# Side-chain changes in a minibinder against a Pseudonocardiaceae DUF2795 protein

The starting design was a 94-residue minibinder that laid two helices and their connecting loop against a DUF2795 domain-containing protein from Pseudonocardiaceae. All structures and outcomes described here are model predictions, untested by experiment.

Target sequence, possibly a single domain: MVSVVINVDSMAGAVPVTRFEILDAVEGAFVRRPVTKSELLESARDAGARVELLATLNRLRDRRFSNARDLWADLEDVPVDR

Starting binder: NEEKEKEDIEEIRGMIDILWEMLEQLQEALKNKDNINPKYVLRYLEKFPRLVRKLRKFMKKKKLGSKDKEILEEIKKLLEVYAEIKEKVKKILQ

Predicted structure:
């Protein structure tokens, strides 16, 4: 079987997503708590988030988040800074 | 009314929680002094006081500041921690 694998590394442009970048994109959403996954994605899209950031947020469980620190339980692999 | 005031207080709590998370991220980033990305750290240091001003303006507009001394004391604590972090960043980036 010939694998048609889209290389996500080439889409990322070699710049990893960080918690700084996530919070910067979604902090406005947390003013009205709790926040859903959909609302976080919408907030990030409205802020012009790159596709890699949206893909990272898409890994969140479909649940309600009471504050930004709650995101990290679903995104443990995302570092604070590069 | 009571319902609107409750919503305004919740919005203030949300802003404060964001400000605390920003300070916590900055503190975590500073633990590895040899691998600090100054662009992002400085961006956060610039953004933090803008958000505090936004919070203060919101409180003044809603006339809630004098009603909630605990909120004002928490903002004071936020600014004290921010000043400490800013000083650490200044020394690291000299």
């Amino acid at each position: 079987m010939v694998s048609v694998v889209i290389n996500v590394d080439s889409m990322a442009g070699a710049v990893p997503v960080t918690r700084f970048e996530i919070l910067d994109a979604v902090e406005g959403a947390f003013v009205r708590r709790p926040v859903t996954k959909s609302e976080l994605l919408e907030s990030a899209r409205d802020a012009g988030a790159r596709v890699e950031l949206l893909a990272t947020l898409n890994r969140l469980r479909d649940r309600r988040f009471s504050n930004a620190r709650d995101l990290w339980a679903d995104l443990e692999d995302v570092p604070v800074d590069r | 009314n009571e319902e609107k005031e409750k919503e305004d207080i919740e919005e203030i709590r949300g802003m404060i929680d964001i400000l605390w998370e920003m300070l916590e991220q900055l503190q975590e980033a500073l633990k590895n002094k040899d691998n600090i990305n100054p662009k992002y750290v400085l961006r956060y240091l610039e953004k933090f006081p803008r958000l505090v001003r936004k919070l203060r303006k919101f409180m003044k507009k809603k006339k809630l500041g004098s009603k909630d001394k605990e909120i004002l004391e928490e903002i004071k604590k936020l600014l004290e921690v921010y000043a400490e972090i800013k000083e650490k960043v200044k020394k690291i980036l000299q």

The binder's first helix ran from target Val31 and Arg33, past Leu23 and Arg69, to Phe20 and Val80. Its second helix also covered target Phe20 and presented basic side chains to Asp24 and Glu27, while the loop reached target Asp81. Each trial was compared with the baseline, the best design up to that point.

## Trial 1

With p.Gly14Ile + p.Ile36His + p.Tyr40Gln, predicted binding was far weaker. Binder Gly14 had grazed target Phe30, Val31 and Arg33, Ile36 had brushed target Asp81, and Tyr40 had rested on target Phe20. The variant could not be placed reliably. Isoleucine may have crowded the space left by glycine, but the three effects could not be separated.

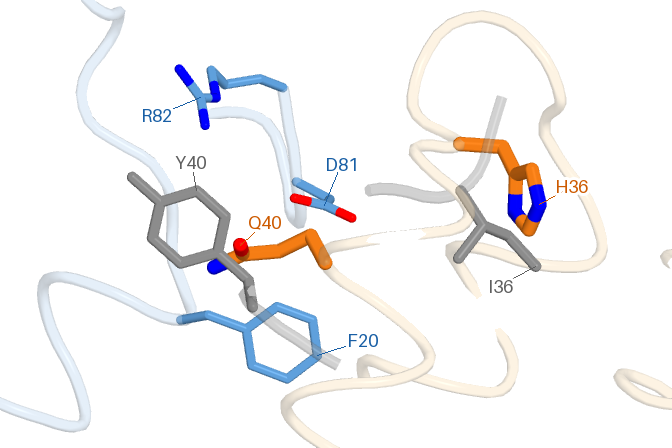
Changes p.Tyr40Gln and p.Ile36His near target Phe20, Asp81 and Arg82, with old side chains gray, new ones orange and target residues blue. These views use one predicted model apiece and draw its polar contacts as dashes; the description keeps to bonds found in a majority of the models.

## Trial 2

The combination p.Glu24Lys + p.Arg43Tyr + p.Leu51Phe fell far behind in the prediction. Binder Glu24 had formed a salt bridge with target Arg69, and binder Arg43 another with target Asp24; Leu51 had only skimmed target Glu27. No dependable binding arrangement emerged, plausibly because one charge was reversed and another removed.

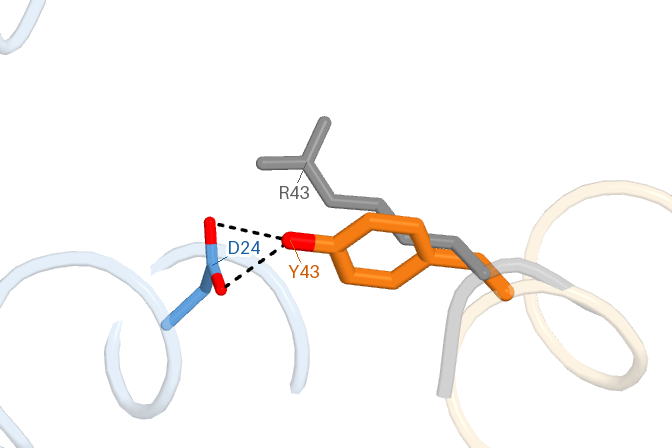
Change p.Arg43Tyr beside target Asp24.

## Trial 3

The change p.Glu21Asp was expected to reduce affinity sharply. In the first helix, binder Glu21 had lain against target Leu23 and Arg69, paired with the arginine's charge and hydrogen-bonded to Trp72. The variant's placement was uncertain. Aspartate keeps the charge but is one carbon shorter, suggesting that reach mattered too.

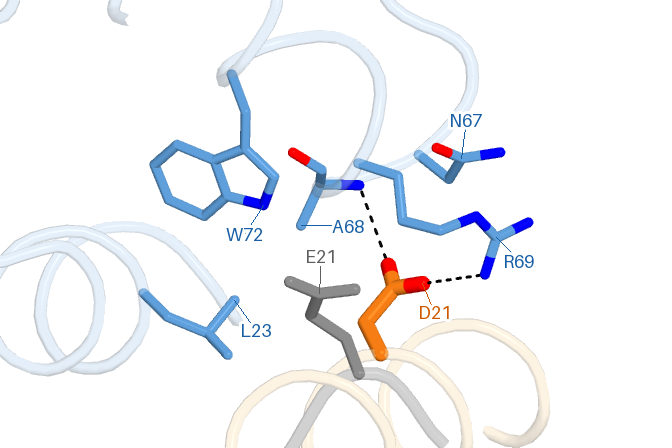
Change p.Glu21Asp among target Leu23, Asn67, Ala68, Arg69 and Trp72.

## Trial 4

Predicted binding was much weaker for p.Glu21Pro + p.Gln25Arg + p.Leu51Ile, and no trustworthy complex was obtained. Proline removed the binder's Glu21 carboxylate and could have distorted the helix. Binder Gln25 had nestled among target Arg19, Phe20, Leu23 and Val80, where arginine risked charge repulsion. Neither explanation was isolated from the change at position 51.

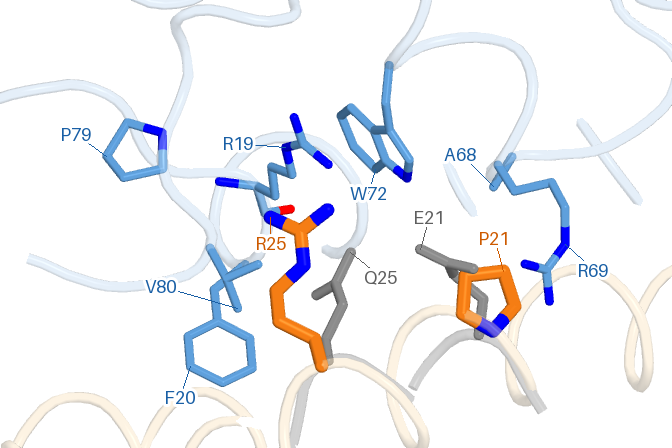
Changes p.Gln25Arg and p.Glu21Pro, superimposed on the earlier design's pose, near target Arg19, Phe20, Arg69 and Trp72.

## Trial 5

The change p.Leu51Lys came out ahead in the prediction and became the baseline. Where leucine in the second helix had scarcely met target Glu27, lysine formed salt bridges with both Asp24 and Glu27. A long, positive side chain apparently suited this acidic patch. Elsewhere, binder Met22 reached target Leu23, and binder Gln25 traded some packing for a hydrogen bond to target Arg19.

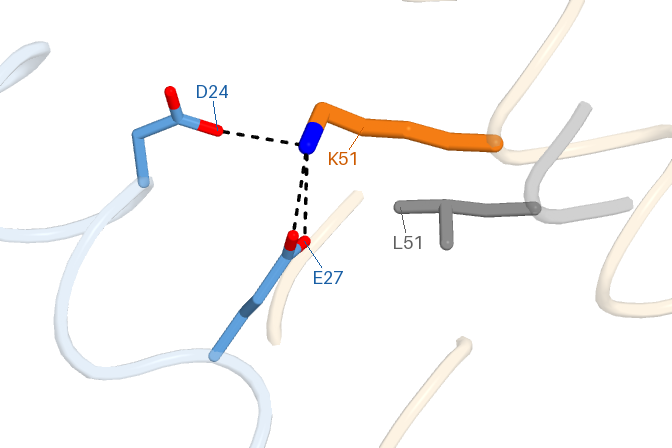
Change p.Leu51Lys facing target Asp24 and Glu27.

## Trial 6

Together, p.Gln25Ser + p.Ile36Phe + p.Lys47Gln were expected to reduce affinity greatly. Binder Gln25 had contacted target Arg19, Trp72 and Val80, Ile36 had leaned on target Asp81, and Lys47 had paired with target Asp24. The variant's position remained unresolved. A shorter side chain at 25 and a lost charge at 47 were both possible causes.

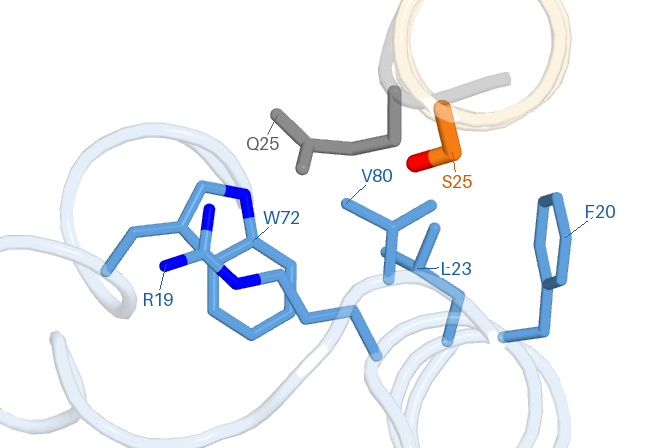
Change p.Gln25Ser among target Arg19, Phe20, Leu23, Trp72 and Val80.

## Trial 7

For p.Glu21Trp, predicted binding was far weaker. Tryptophan kept glutamate's packing against target Leu23, Ala68 and Arg69, but lost the salt bridge to Arg69 and the hydrogen bond to Trp72. Binder Gln25 also lost its bond to target Arg19. Alongside the aspartate result, this implied that the site needed a carboxylate at the right distance.

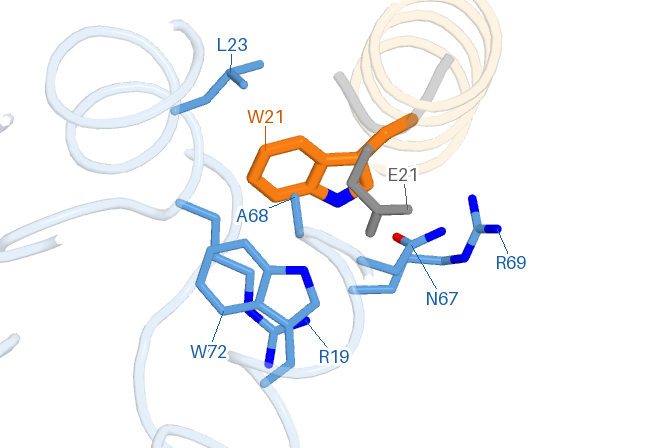
Change p.Glu21Trp near target Leu23, Ala68, Arg69 and Trp72.

## Trial 8

The change p.Lys47Val left the design far behind in the prediction. Lysine's salt bridge to target Asp24 disappeared, and valine made no lasting contact. Nearby, binder Tyr40 lost target Thr18 and Phe20, and binder Tyr44 lost Asp24. The charge pair may therefore have helped seat the second helix.

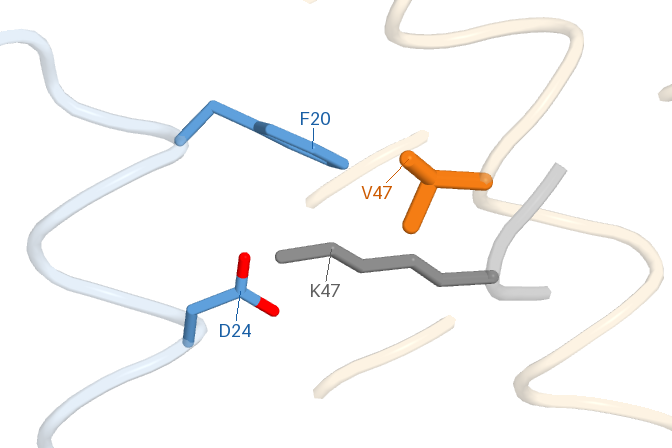
Change p.Lys47Val near target Phe20 and Asp24.

## Trial 9

With p.Ile36Leu, predicted binding was essentially unchanged, and the baseline stood. In the binder's loop, isoleucine had rested against target Asp81, which leucine only grazed. This contact between a hydrocarbon and an acidic residue probably contributed little.

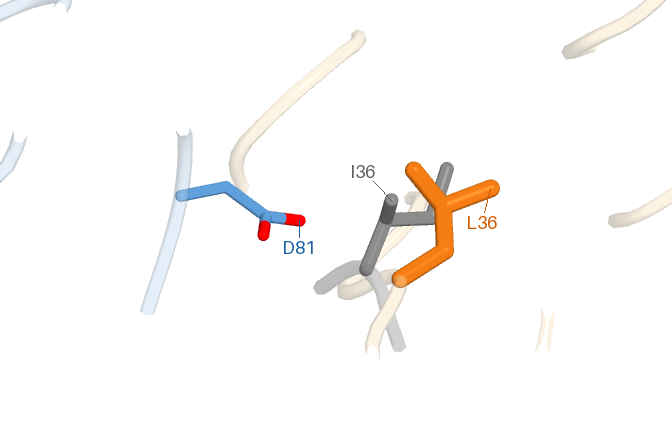
Change p.Ile36Leu beside target Asp81.

## Trial 10

The change p.Met22Tyr was expected to enhance affinity and was carried forward. Methionine in the first helix had touched only target Leu23. Tyrosine kept that contact, extended to Asp24, and hydrogen-bonded to that residue, including its backbone. A ring tipped with a hydroxyl seemed well matched to this boundary between nonpolar and acidic surface.

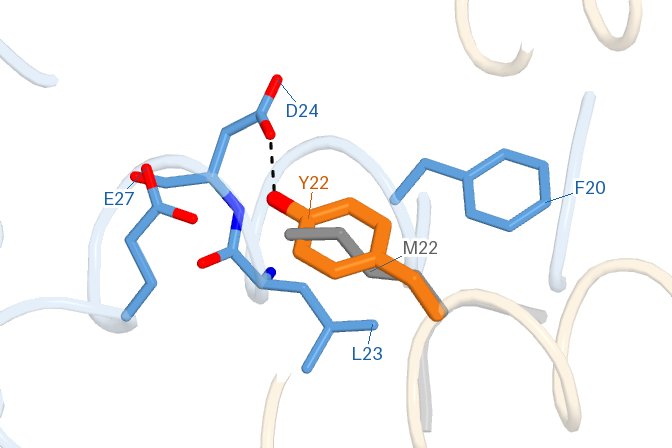
Change p.Met22Tyr near target Phe20, Leu23, Asp24 and Glu27.

## Trial 11

The change p.Tyr44Asn finished level in the prediction and was not retained. Tyrosine had covered target Phe20 and Asp24; asparagine kept Phe20 and gained a hydrogen bond to Asp81. Binder Asn37 lost its bond to target Asp81, and Tyr40 its contacts with target Thr18. Gains and losses may have cancelled.

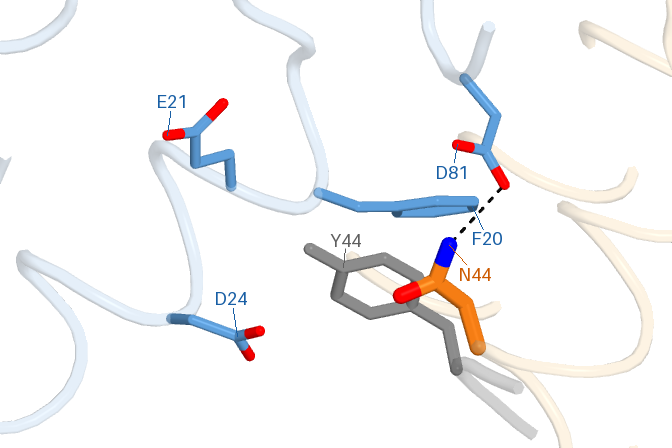
Change p.Tyr44Asn among target Phe20, Glu21, Asp24 and Asp81.

## Trial 12

Predicted binding was much weaker with p.Asn37Ser + p.Tyr40Leu + p.Lys51Gln. Serine preserved the backbone hydrogen bond to target Asp81. Leucine kept target Phe20 and Asp81 but gave up Thr18 and Arg82. Glutamine lost both salt bridges to target Asp24 and Glu27, although binder Lys47 picked up Glu27. The missing charge was a likely contributor, consistent with trial 5, but was not isolated here.

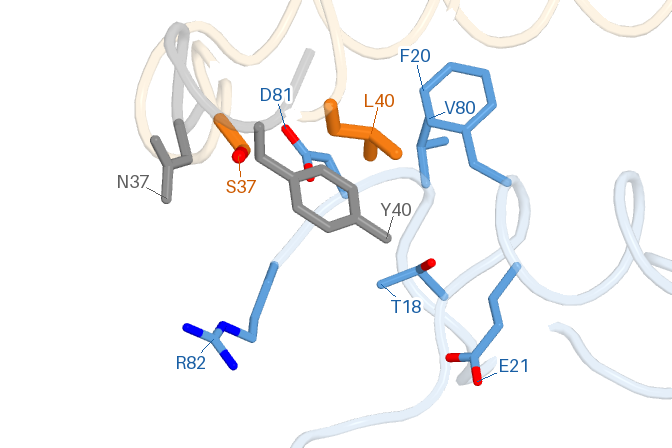
Changes p.Tyr40Leu and p.Asn37Ser near target Thr18, Phe20, Asp81 and Arg82.

## Trial 13

The set p.Gly14Ala + p.Gln25Leu + p.Tyr40Ser came out ahead in the prediction and formed the new baseline. Alanine packed against target Val31 and Arg33, which glycine had merely skirted. Leucine kept glutamine's contacts with target Phe20 and Val80, exchanging Trp72 for Arg19 and Leu23. Serine replaced tyrosine's broad contacts with one hydrogen bond to target Asp81. Better nonpolar packing along the first helix could explain the gain, though no single change could be credited.

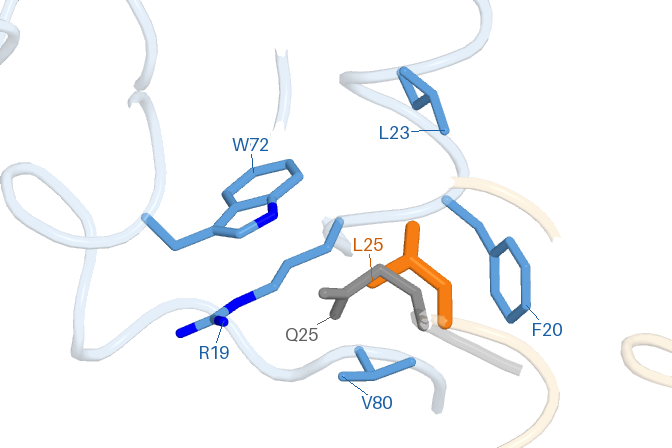
Change p.Gln25Leu among target Arg19, Phe20, Leu23, Trp72 and Val80.

## Trial 14

The change p.Glu11Ile left predicted affinity about the same and was set aside. Both side chains, early in the first helix, lay against target Val31, so greater hydrophobicity apparently offered no advantage.

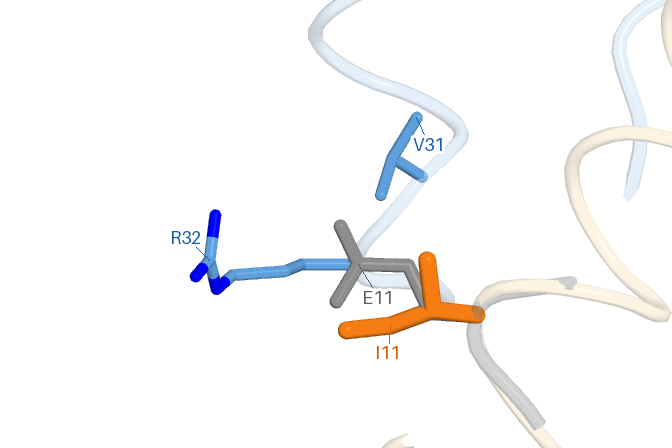
Change p.Glu11Ile beside target Val31 and Arg32.

## Trial 15

With p.Ile9Lys + p.Ile18Phe + p.Tyr44Asn, predicted binding was comparable, and the baseline was kept. Binder position 9 stayed clear of the target. Phenylalanine added target Leu23 and Ala68 to isoleucine's contacts with Glu27 and Phe30, while asparagine retained only target Phe20. Binder Glu11 gained a salt bridge to target Arg32, but Tyr22 lost a hydrogen bond to target Asp24. These shifts may have offset one another.

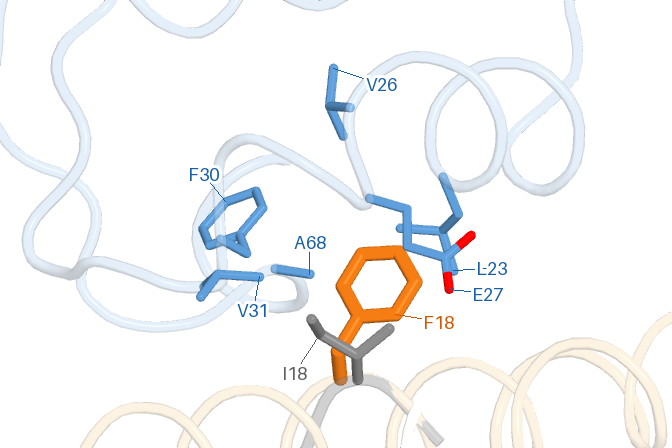
Change p.Ile18Phe near target Leu23, Glu27, Phe30 and Ala68.

## Trial 16

The change p.Glu11Val made no appreciable difference to predicted affinity and was not adopted. Valine hardly reached target Val31, against which glutamate had packed, again suggesting a tolerant position.

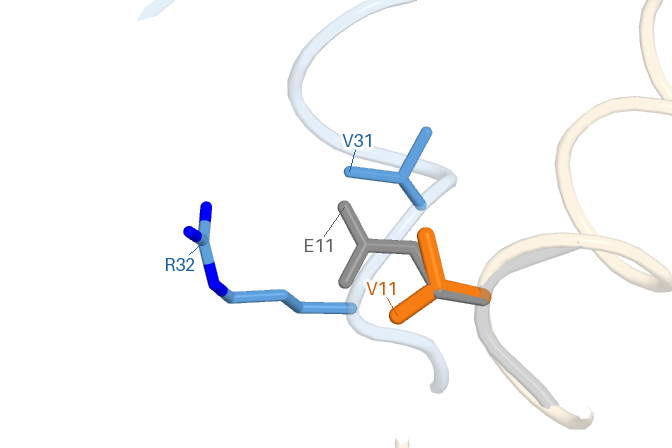
Change p.Glu11Val beside target Val31 and Arg32.

## The resulting design

The best design came from trial 13 and carried p.Gly14Ala + p.Met22Tyr + p.Gln25Leu + p.Tyr40Ser + p.Leu51Lys. Its predicted binding was far stronger than that of the starting design, and its interface was modelled with confidence.

Final binder: NEEKEKEDIEEIRAMIDILWEYLELLQEALKNKDNINPKSVLRYLEKFPRKVRKLRKFMKKKKLGSKDKEILEEIKKLLEVYAEIKEKVKKILQ

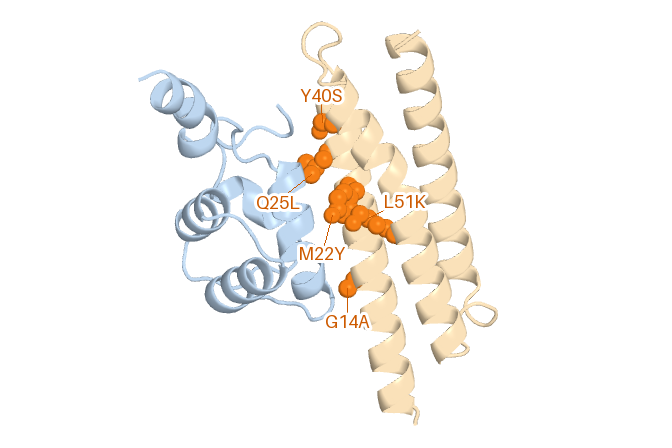
The final complex, with the target pale blue, the binder pale orange and side chains differing from the start as orange spheres.

## What the predictions favored

The predictions favored long, charged side chains matched to the target: binder Glu21 for target Arg69 and Trp72, and binder Lys47 and Lys51 for target Asp24 and Glu27. Binder Tyr22 added packing and hydrogen bonds where target Leu23 met Asp24. Binder Leu25 against target Phe20, Leu23 and Val80, Ala14 against target Val31, and Ser40 beside target Asp81 were favored as a group. Binder Glu10 and Asp17 also paired with target Arg33, and Glu24 with target Arg69, although none was varied alone.

Binder positions 11 and 44 tolerated the substitutions tried, as did position 36 with leucine. The clearest changes to avoid were shortening Glu21, replacing it with a bulky uncharged residue, and removing the positive charge at 47. Combined changes also cautioned, less conclusively, against bulk at 14, lysine at 24, arginine or serine at 25, and loss of charge at 43 or 51.